# A minibinder interface on an IS200-like transposase domain

The target is a transposase IS200-like domain-containing protein from Bacillales: MARQRRRWHPDRFHHVIMRGNNRRNIYQHPADFSAFFRSLSYAYSKHPFSIVAYCVMSNHYHLLIRSPEVPLGKVMSYMNRYFSDYYRRKYEYTGFLYESRYYSDMITNSKGLLTVSRYIHRNPIETTIPMVSRMEQYAYSSFYYYKTAAPSPYPFLDLELLPASLPMKEQQTKHDYCLYCEEEKTKLTVENE

The starting design is a helical minibinder of 63 residues: SEEELKQRLAKQLERLVNGVVAREPGALDKIRELQRKHPRIIQEIKEVDPHLAVIIQFGIDNE

Computed backbone of the complex, before any changes:
């Protein structure tokens, strides 16, 4: 429906995909990724939010994010303004950096939260040419913090909710969550080749 | 085996979705080819993984 709006609920996580205009590789160097995470910290300082999964690719990023204080669009606006100011200064770019509409899907249950988070965390190994051989090797994915138990430097990153959302009470550790993400799955009727 | 084939094609679908989101050349055409061969494939995705189906539709709508 052409008039469907990005829905927002203070108690729900949303899967956000933001893409660079014309397939632009907006995250080119380590400093660009650092600036992206600073944009998250800036937006967080205005209105705290919670992220359970993220992956920042060269031409798009994924967030699994809940914004309890303000509509998600306002958080996105703070982030994008901050990063766009950085980008324009560094690269002397004068155009629009992102597509005018970002993808947003409201997640309403634990199964959806788990399946979307798995999709996000598998991105670095599911590209046409895998960027890394193991998910935790990609520096700009939250999966590293689930897998290695390294302390997160980000106050907005919640590492407890996804493991606790696993369906079996005795299998709700970060290790169990990582096994869930690493497991190959098939649930579809498939074509013969 | 049939189960092994289903697993390979499910993996293929997941990779094609990533390609569609990233706007890789040819990714959308491959999705459309898969739909022609298996007209119920998107519906079956919706039944098993509705959020994956939404991501596919986003990619198609924003080519």
């Amino acid at each position: 429906m052409a008039r469907q709006r990005r829905r927002w609920h203070p108690d729900r996580f949303h899967h956000v995909i933001m893409r660079g205009n014309n397939r632009r590789n907006i995250y080119q160097h380590p400093a660009d990724f650092s600036a992206f995470f600073r944009s998250l910290s800036y937006a967080y300082s205005k209105h705290p939010f919670s992220i359970v999964a993220y992956c920042v690719m060269s031409n798009h990023y994924h967030l699994l994010i809940r914004s309890p204080e303000v509509p998600l669009g306002k958080v996105m606006s703070y982030m994008n303004r901050y990063f766009s100011d950085y980008y324009r200064r560094k690269y002397e770019y004068t155009g629009f950096l992102y597509e005018s509409r970002y993808y947003s899907d409201m997640i309403t249950n634990s199964k959806g939260l788990l399946t979307v988070s798995r999709y996000i965390h598998r991105n670095p190994i599911e590209t046409t040419i895998p960027m890394v051989s193991r998910m935790e090797q990609y520096a700009y994915s939250s999966f590293y913090y689930y897998k290695t138990a390294a302390p997160s430097p980000y106050p907005f990153l919640d590492l407890e909710l996804l493991p606790a959302s696993l369906p079996m009470k005795e299998q709700q550790t970060k290790h169990d969550y990582c096994l869930y993400c690493e497991e190959e799955k098939t649930k579809l009727t498939v074509e013969n080749e | 085996s049939e189960e092994e084939l289903k697993q390979r094609l499910a993996k293929q679908l997941e990779r094609l979705v990533n390609g569609v989101v990233a706007r890789e050349p040819g990714a959308l055409d491959k999705i459309r080819e898969l739909q022609r061969k298996h007209p119920r494939i998107i519906q079956e995705i919706k039944e098993v993984d509705p959020h994956l189906a939404v991501i596919i539709q986003f990619g198609i709508d924003n080519e």

The target site spans a strand surface bearing Ile17, Arg19, Tyr103 and Asp105, a helical face bearing Val116, Tyr119 and Glu126, and several loops, one running from Glu184 to Val190. All structures and outcomes described here are computed, so each verdict reflects a predicted interface and no measured affinity. Each mutant is built from, and compared with, the best design so far, called the reference. Initially this is the starting design, which has no reliably predicted placement on the target.

## Binder helix 1 and a loop

The mutant L9E+H38R puts an acid in helix 1 and an arginine in a loop, replacing residues whose contacts cannot be assigned. It ranks worse than the reference. Its placement is also uncertain, and neither substitution can be blamed separately.

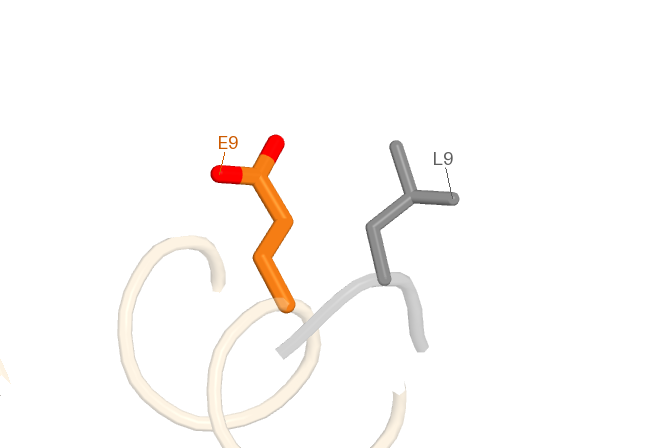
Close-up of L9E with the old binder laid onto the new pose, the old side chain gray and the new one orange; target residues, blue elsewhere, are too distant to be drawn. In every panel, a dashed line is a polar contact in that particular model; only those that persist from model to model count as bonds in the text.

L9H changes the same leucine alone, to histidine. Predicted affinity is lower, still without a dependable pose. Both replacements of binder Leu9 are more polar, so the leucine may support the binder's own fold, although no contacts establish this.

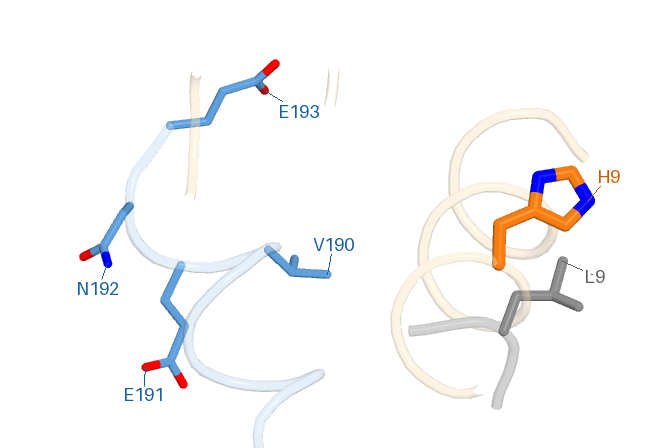
Close-up of L9H with target Val190, Glu191, Asn192 and Glu193.

K11V+A22P replaces two helix 1 residues, again with no known partners. The pair underperforms in silico, and its position on the target stays unresolved. Losing a charge or straining the helix with proline could each be responsible.

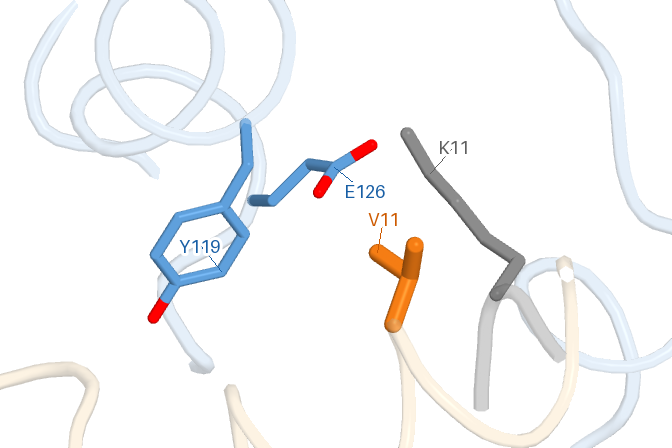
Close-up of K11V with target Tyr119 and Glu126, the old binder laid onto the new pose.

## Binder helices 1 and 4 against the strands and helical face

V54S exchanges a branched hydrophobic residue in helix 4, of undetermined contacts, for a small hydroxyl-bearing one. Predicted affinity is far higher, and this mutant becomes the reference. The binder now takes a defined pose, with its Ser54 hydrogen bonded to target Tyr103. Serine probably suits this spot because it offers the tyrosine a polar partner while taking up little room.

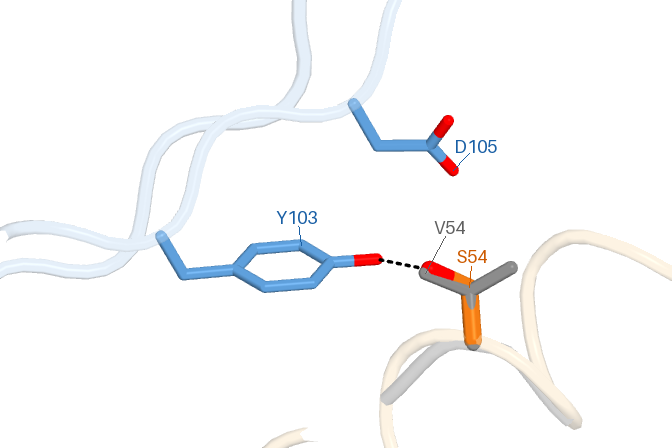
Close-up of V54S with target Tyr103 and Asp105.

One turn away, H51K replaces a histidine that hydrogen bonds to target Asp105 and rests against Ile107, Gly112 and Val116. The substitution is predicted to impair binding severely. Lysine keeps only Val116, and although binder Phe58 gains target Tyr102, binder Gln7 loses target Thr186. A flexible amine seems a poor stand-in for a compact ring that can both pack and hydrogen bond.

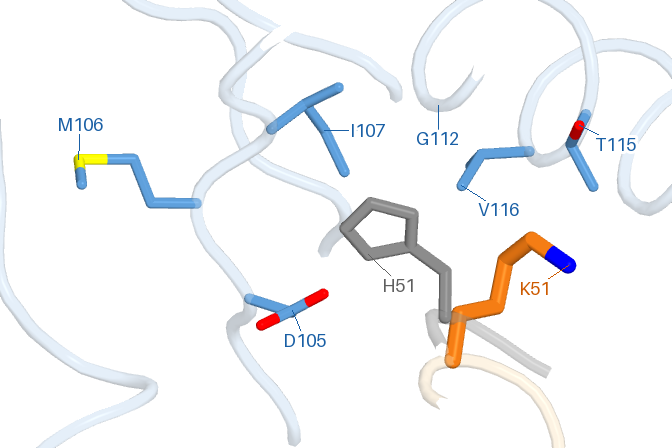
Close-up of H51K with target residues including Asp105, Ile107, Gly112 and Val116.

V17F enlarges a helix 1 valine that lies against target Tyr119. The mutant ranks worse. Phenylalanine only grazes the tyrosine, and binder Gln7, Arg23 and Asn62 lose contacts with target Thr186, Gly20 and Arg19, respectively. The ring may fit the valine's space poorly and shift the binder.

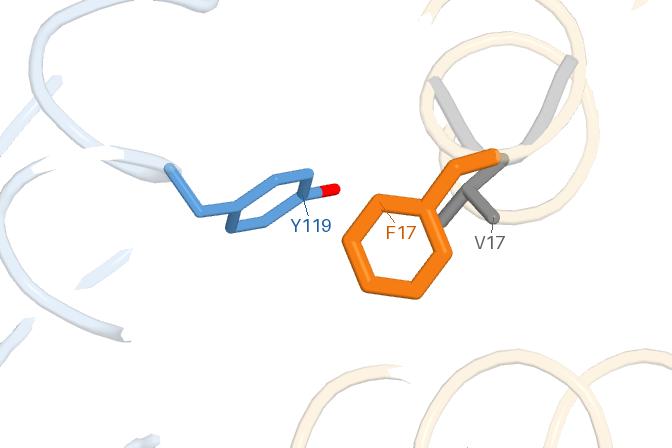
Close-up of V17F with target Tyr119.

E14Q neutralizes a helix 1 glutamate that forms a salt bridge with target Arg118. This is computed to be strongly unfavorable. Gln14 settles against target Tyr119, as do binder Asn18 and His51, but His51 loses its hydrogen bond to target Asp105. Since glutamine is nearly the same size as glutamate, the missing charge is the likeliest cause.

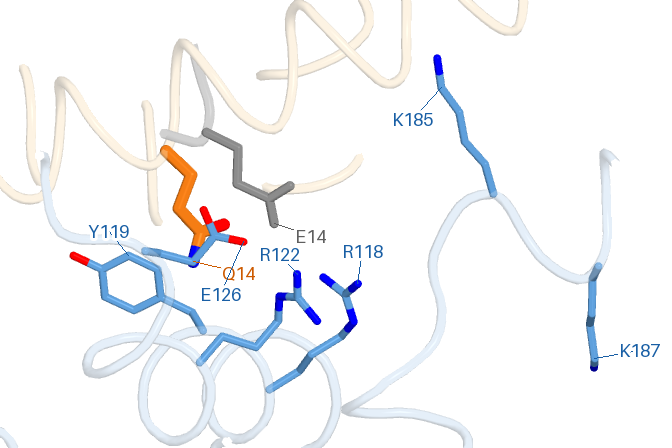
Close-up of E14Q with target residues including Arg118, Tyr119, Arg122 and Glu126.

F58W enlarges a helix 4 ring that sits on target Arg19 and Tyr103. The mutant outperforms the reference in silico by a wide margin and takes its place. Trp58 keeps both partners and reaches target Ile17, suggesting that the indole covers the strand surface more fully. Elsewhere, binder Glu14 and Leu52 meet target Tyr119, and the backbone of binder Val20 hydrogen bonds to target Arg19, while binder Arg23 and Asn62 give up hydrogen bonds.

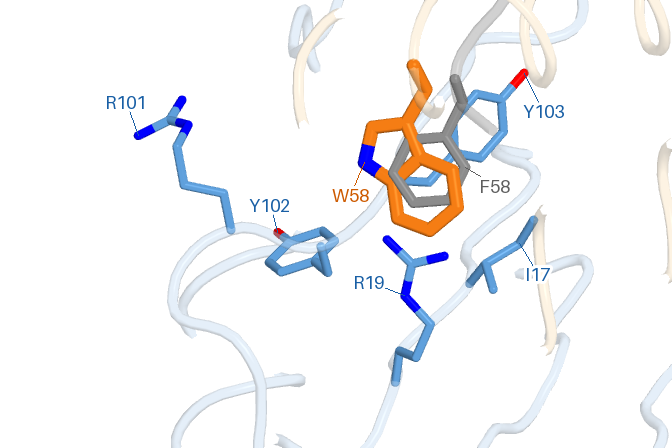
Close-up of F58W with target Ile17, Arg19, Arg101, Tyr102 and Tyr103.

I55Y+Q57N alters two more helix 4 residues: Ile55, nestled among target Ile17, Tyr103 and Tyr119, and Gln57, which has no persistent partner. Predicted affinity is far lower. The binder adopts another pose, with Tyr55 against target Pro153 and Tyr154 and hydrogen bonded to the latter. Tyrosine may be too large for the original niche, though its effect cannot be separated from that of Q57N.

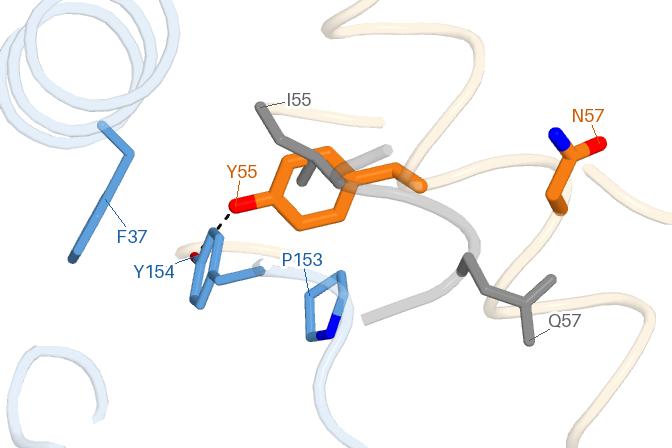
Close-up of I55Y+Q57N with target Phe37, Pro153 and Tyr154, the old binder laid onto the new pose.

## The target loops and adjoining strands

G19A+D49L changes a helix 1 glycine with no lasting target contact and a loop aspartate that forms a salt bridge with target Lys185. The pair is predicted to improve binding, and both substitutions enter the reference. Ala19 brushes target Thr128, and Leu49 lies against Thr186. Binder Gln7 also engages target Lys185 and the Thr186 backbone, while binder Ala10 meets target Leu188. Closer packing along this loop may outweigh the lost salt bridge, and alanine may steady the helix, but neither contribution is isolated.

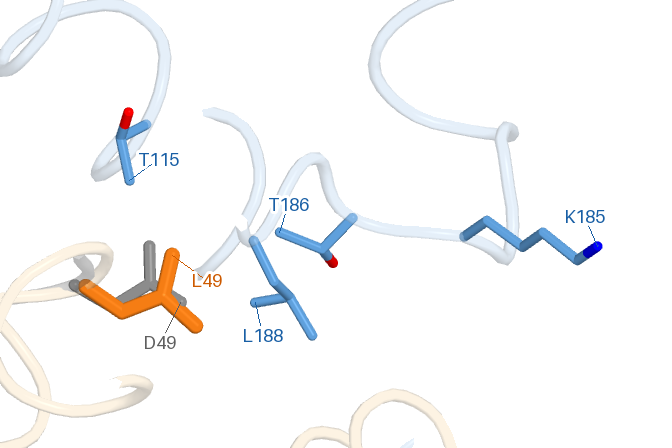
Close-up of D49L with target Thr115, Lys185, Thr186 and Leu188.

R23G removes a binder loop side chain that pairs with target Glu99 and leans on target Arg19 and Arg23, close to the positive charge of Arg19. The ranking is essentially unchanged, so the reference stays. Only the existing backbone hydrogen bond to target Arg23 survives. Relief of repulsion may offset the lost salt bridge and packing.

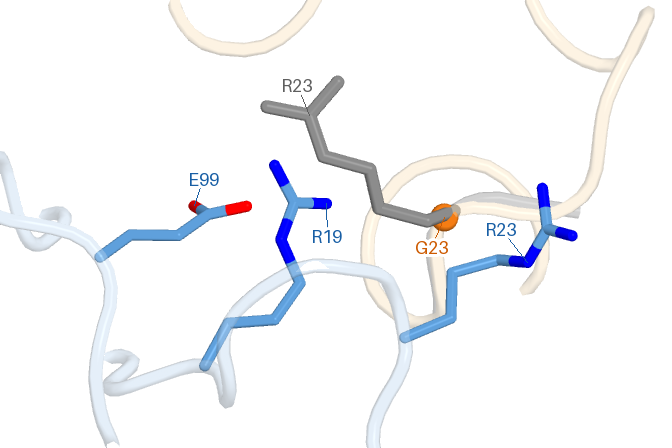
Close-up of R23G with target Arg19, Arg23 and Glu99.

W58Y replaces the indole covering target Ile17, Arg19 and Tyr103 with a phenol. Predicted affinity is about the same, and tryptophan is retained. Tyr58 loses Ile17 but keeps the other two partners and hydrogen bonds to target Arg19 and Glu99. These bonds, unavailable to phenylalanine, plausibly compensate for the smaller ring.

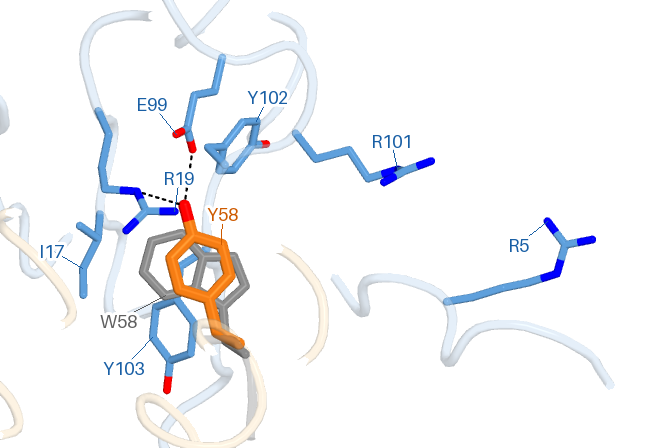
Close-up of W58Y with target residues including Ile17, Arg19, Glu99 and Tyr103.

V21Y+V48K replaces two binder valines. Val21, in helix 1, touches target Ile17 and His60 and hydrogen bonds through its backbone to Arg19, while Val48, in helix 3, touches target Leu188 and Val190. The mutant ranks far worse and can no longer be placed reliably. Crowding by tyrosine, a charge against hydrophobic loop residues, or both could account for this.

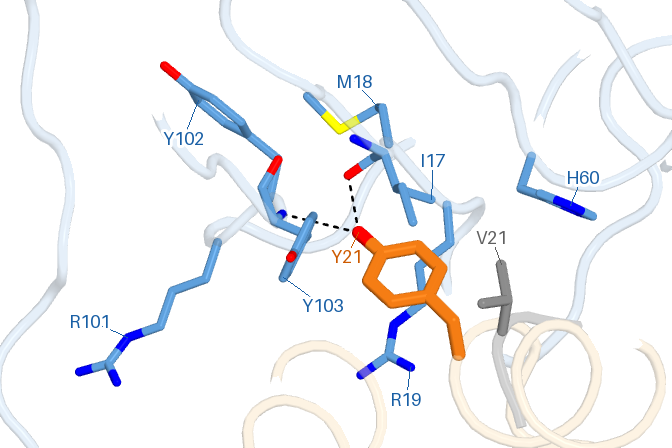
Close-up of V21Y with target residues including Ile17, Arg19, His60 and Tyr103.

E47Y introduces a ring in helix 3 where glutamate only skims target Val190. It is computed to be neutral and is not carried forward. Tyr47 makes fuller contact with Val190, but this patch may be too peripheral to matter much.

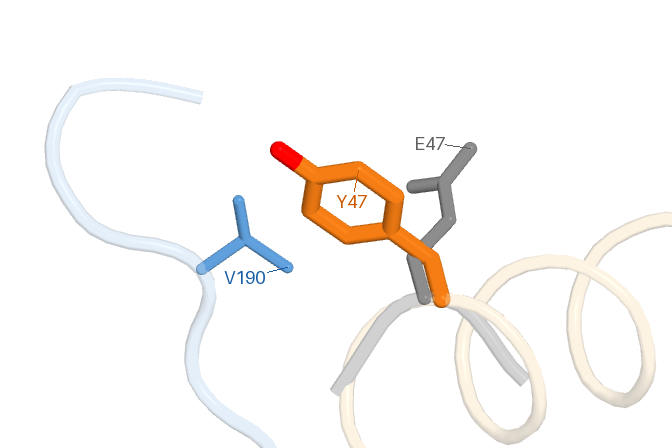
Close-up of E47Y with target Val190.

Q7F+D61F replaces Gln7 in helix 1, which touches target Lys185 and hydrogen bonds to the Thr186 backbone, and Asp61 in helix 4, which lacks a regular partner. The mutant performs comparably in silico, leaving the reference in place. Phe7 lies against target Glu184 and Lys185, Phe61 meets target Arg101, and binder Trp58 gains a hydrogen bond to the Arg101 backbone. These additions may simply balance the lost glutamine bond.

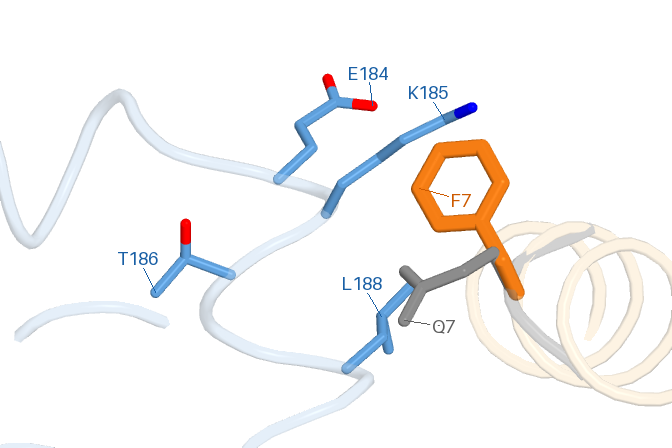
Close-up of Q7F with target Glu184, Lys185, Thr186 and Leu188.

A10S adds a hydroxyl to the helix 1 alanine resting on target Leu188. Predicted affinity hardly moves, and alanine stays. Serine keeps the same contact, suggesting that either small side chain fits.

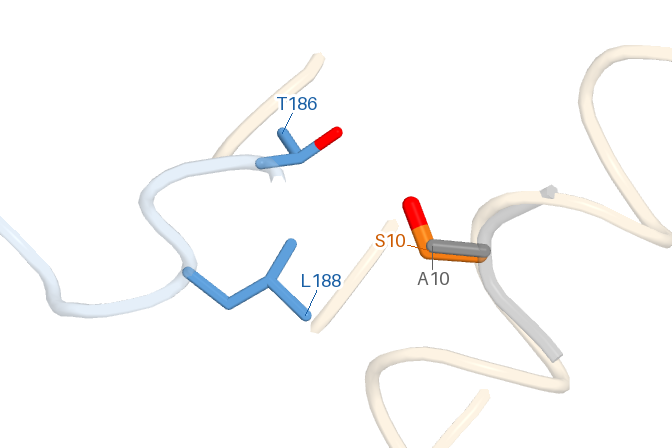
Close-up of A10S with target Thr186 and Leu188.

## The interface as a whole

The best design carries G19A+D49L+V54S+F58W, ranks far better than the start and has a confidently predicted interface: SEEELKQRLAKQLERLVNAVVAREPGALDKIRELQRKHPRIIQEIKEVLPHLASIIQWGIDNE

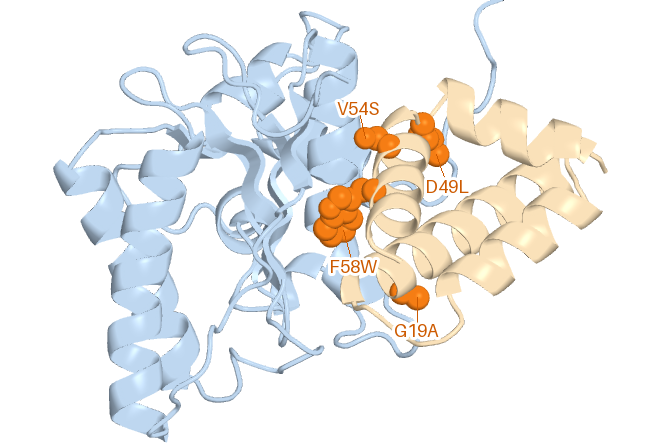
The whole final complex, with the target pale blue, the binder pale orange and side chains that differ from the start as orange spheres.

On the target's strands, the predictions favor a small polar side chain at binder position 54, able to hydrogen bond to target Tyr103, and tryptophan or tyrosine at position 58, over target Arg19 and Tyr103. They also favor keeping binder Glu14 and His51 toward the helical face. Both lie against target Tyr119 in the final model, although their contacts vary across the series. Binder Lys11, Arg15 and Asn18 add polar contacts with target Glu126, but their individual worth is untested.

Compact aliphatic residues appear to suit binder positions 17, 21, 48 and 55, with only position 17 tested alone. Ala19 and Leu49 are favored as a pair, while positions 10, 23 and 47, and 7 and 61 together, tolerate the substitutions tried without gain. The predictions argue against neutralizing Glu14, putting lysine at 51, making Leu9 polar or placing phenylalanine at 17. On the weaker evidence of paired substitutions, they also disfavor bulky rings at 21 and 55 and a positive charge at 48.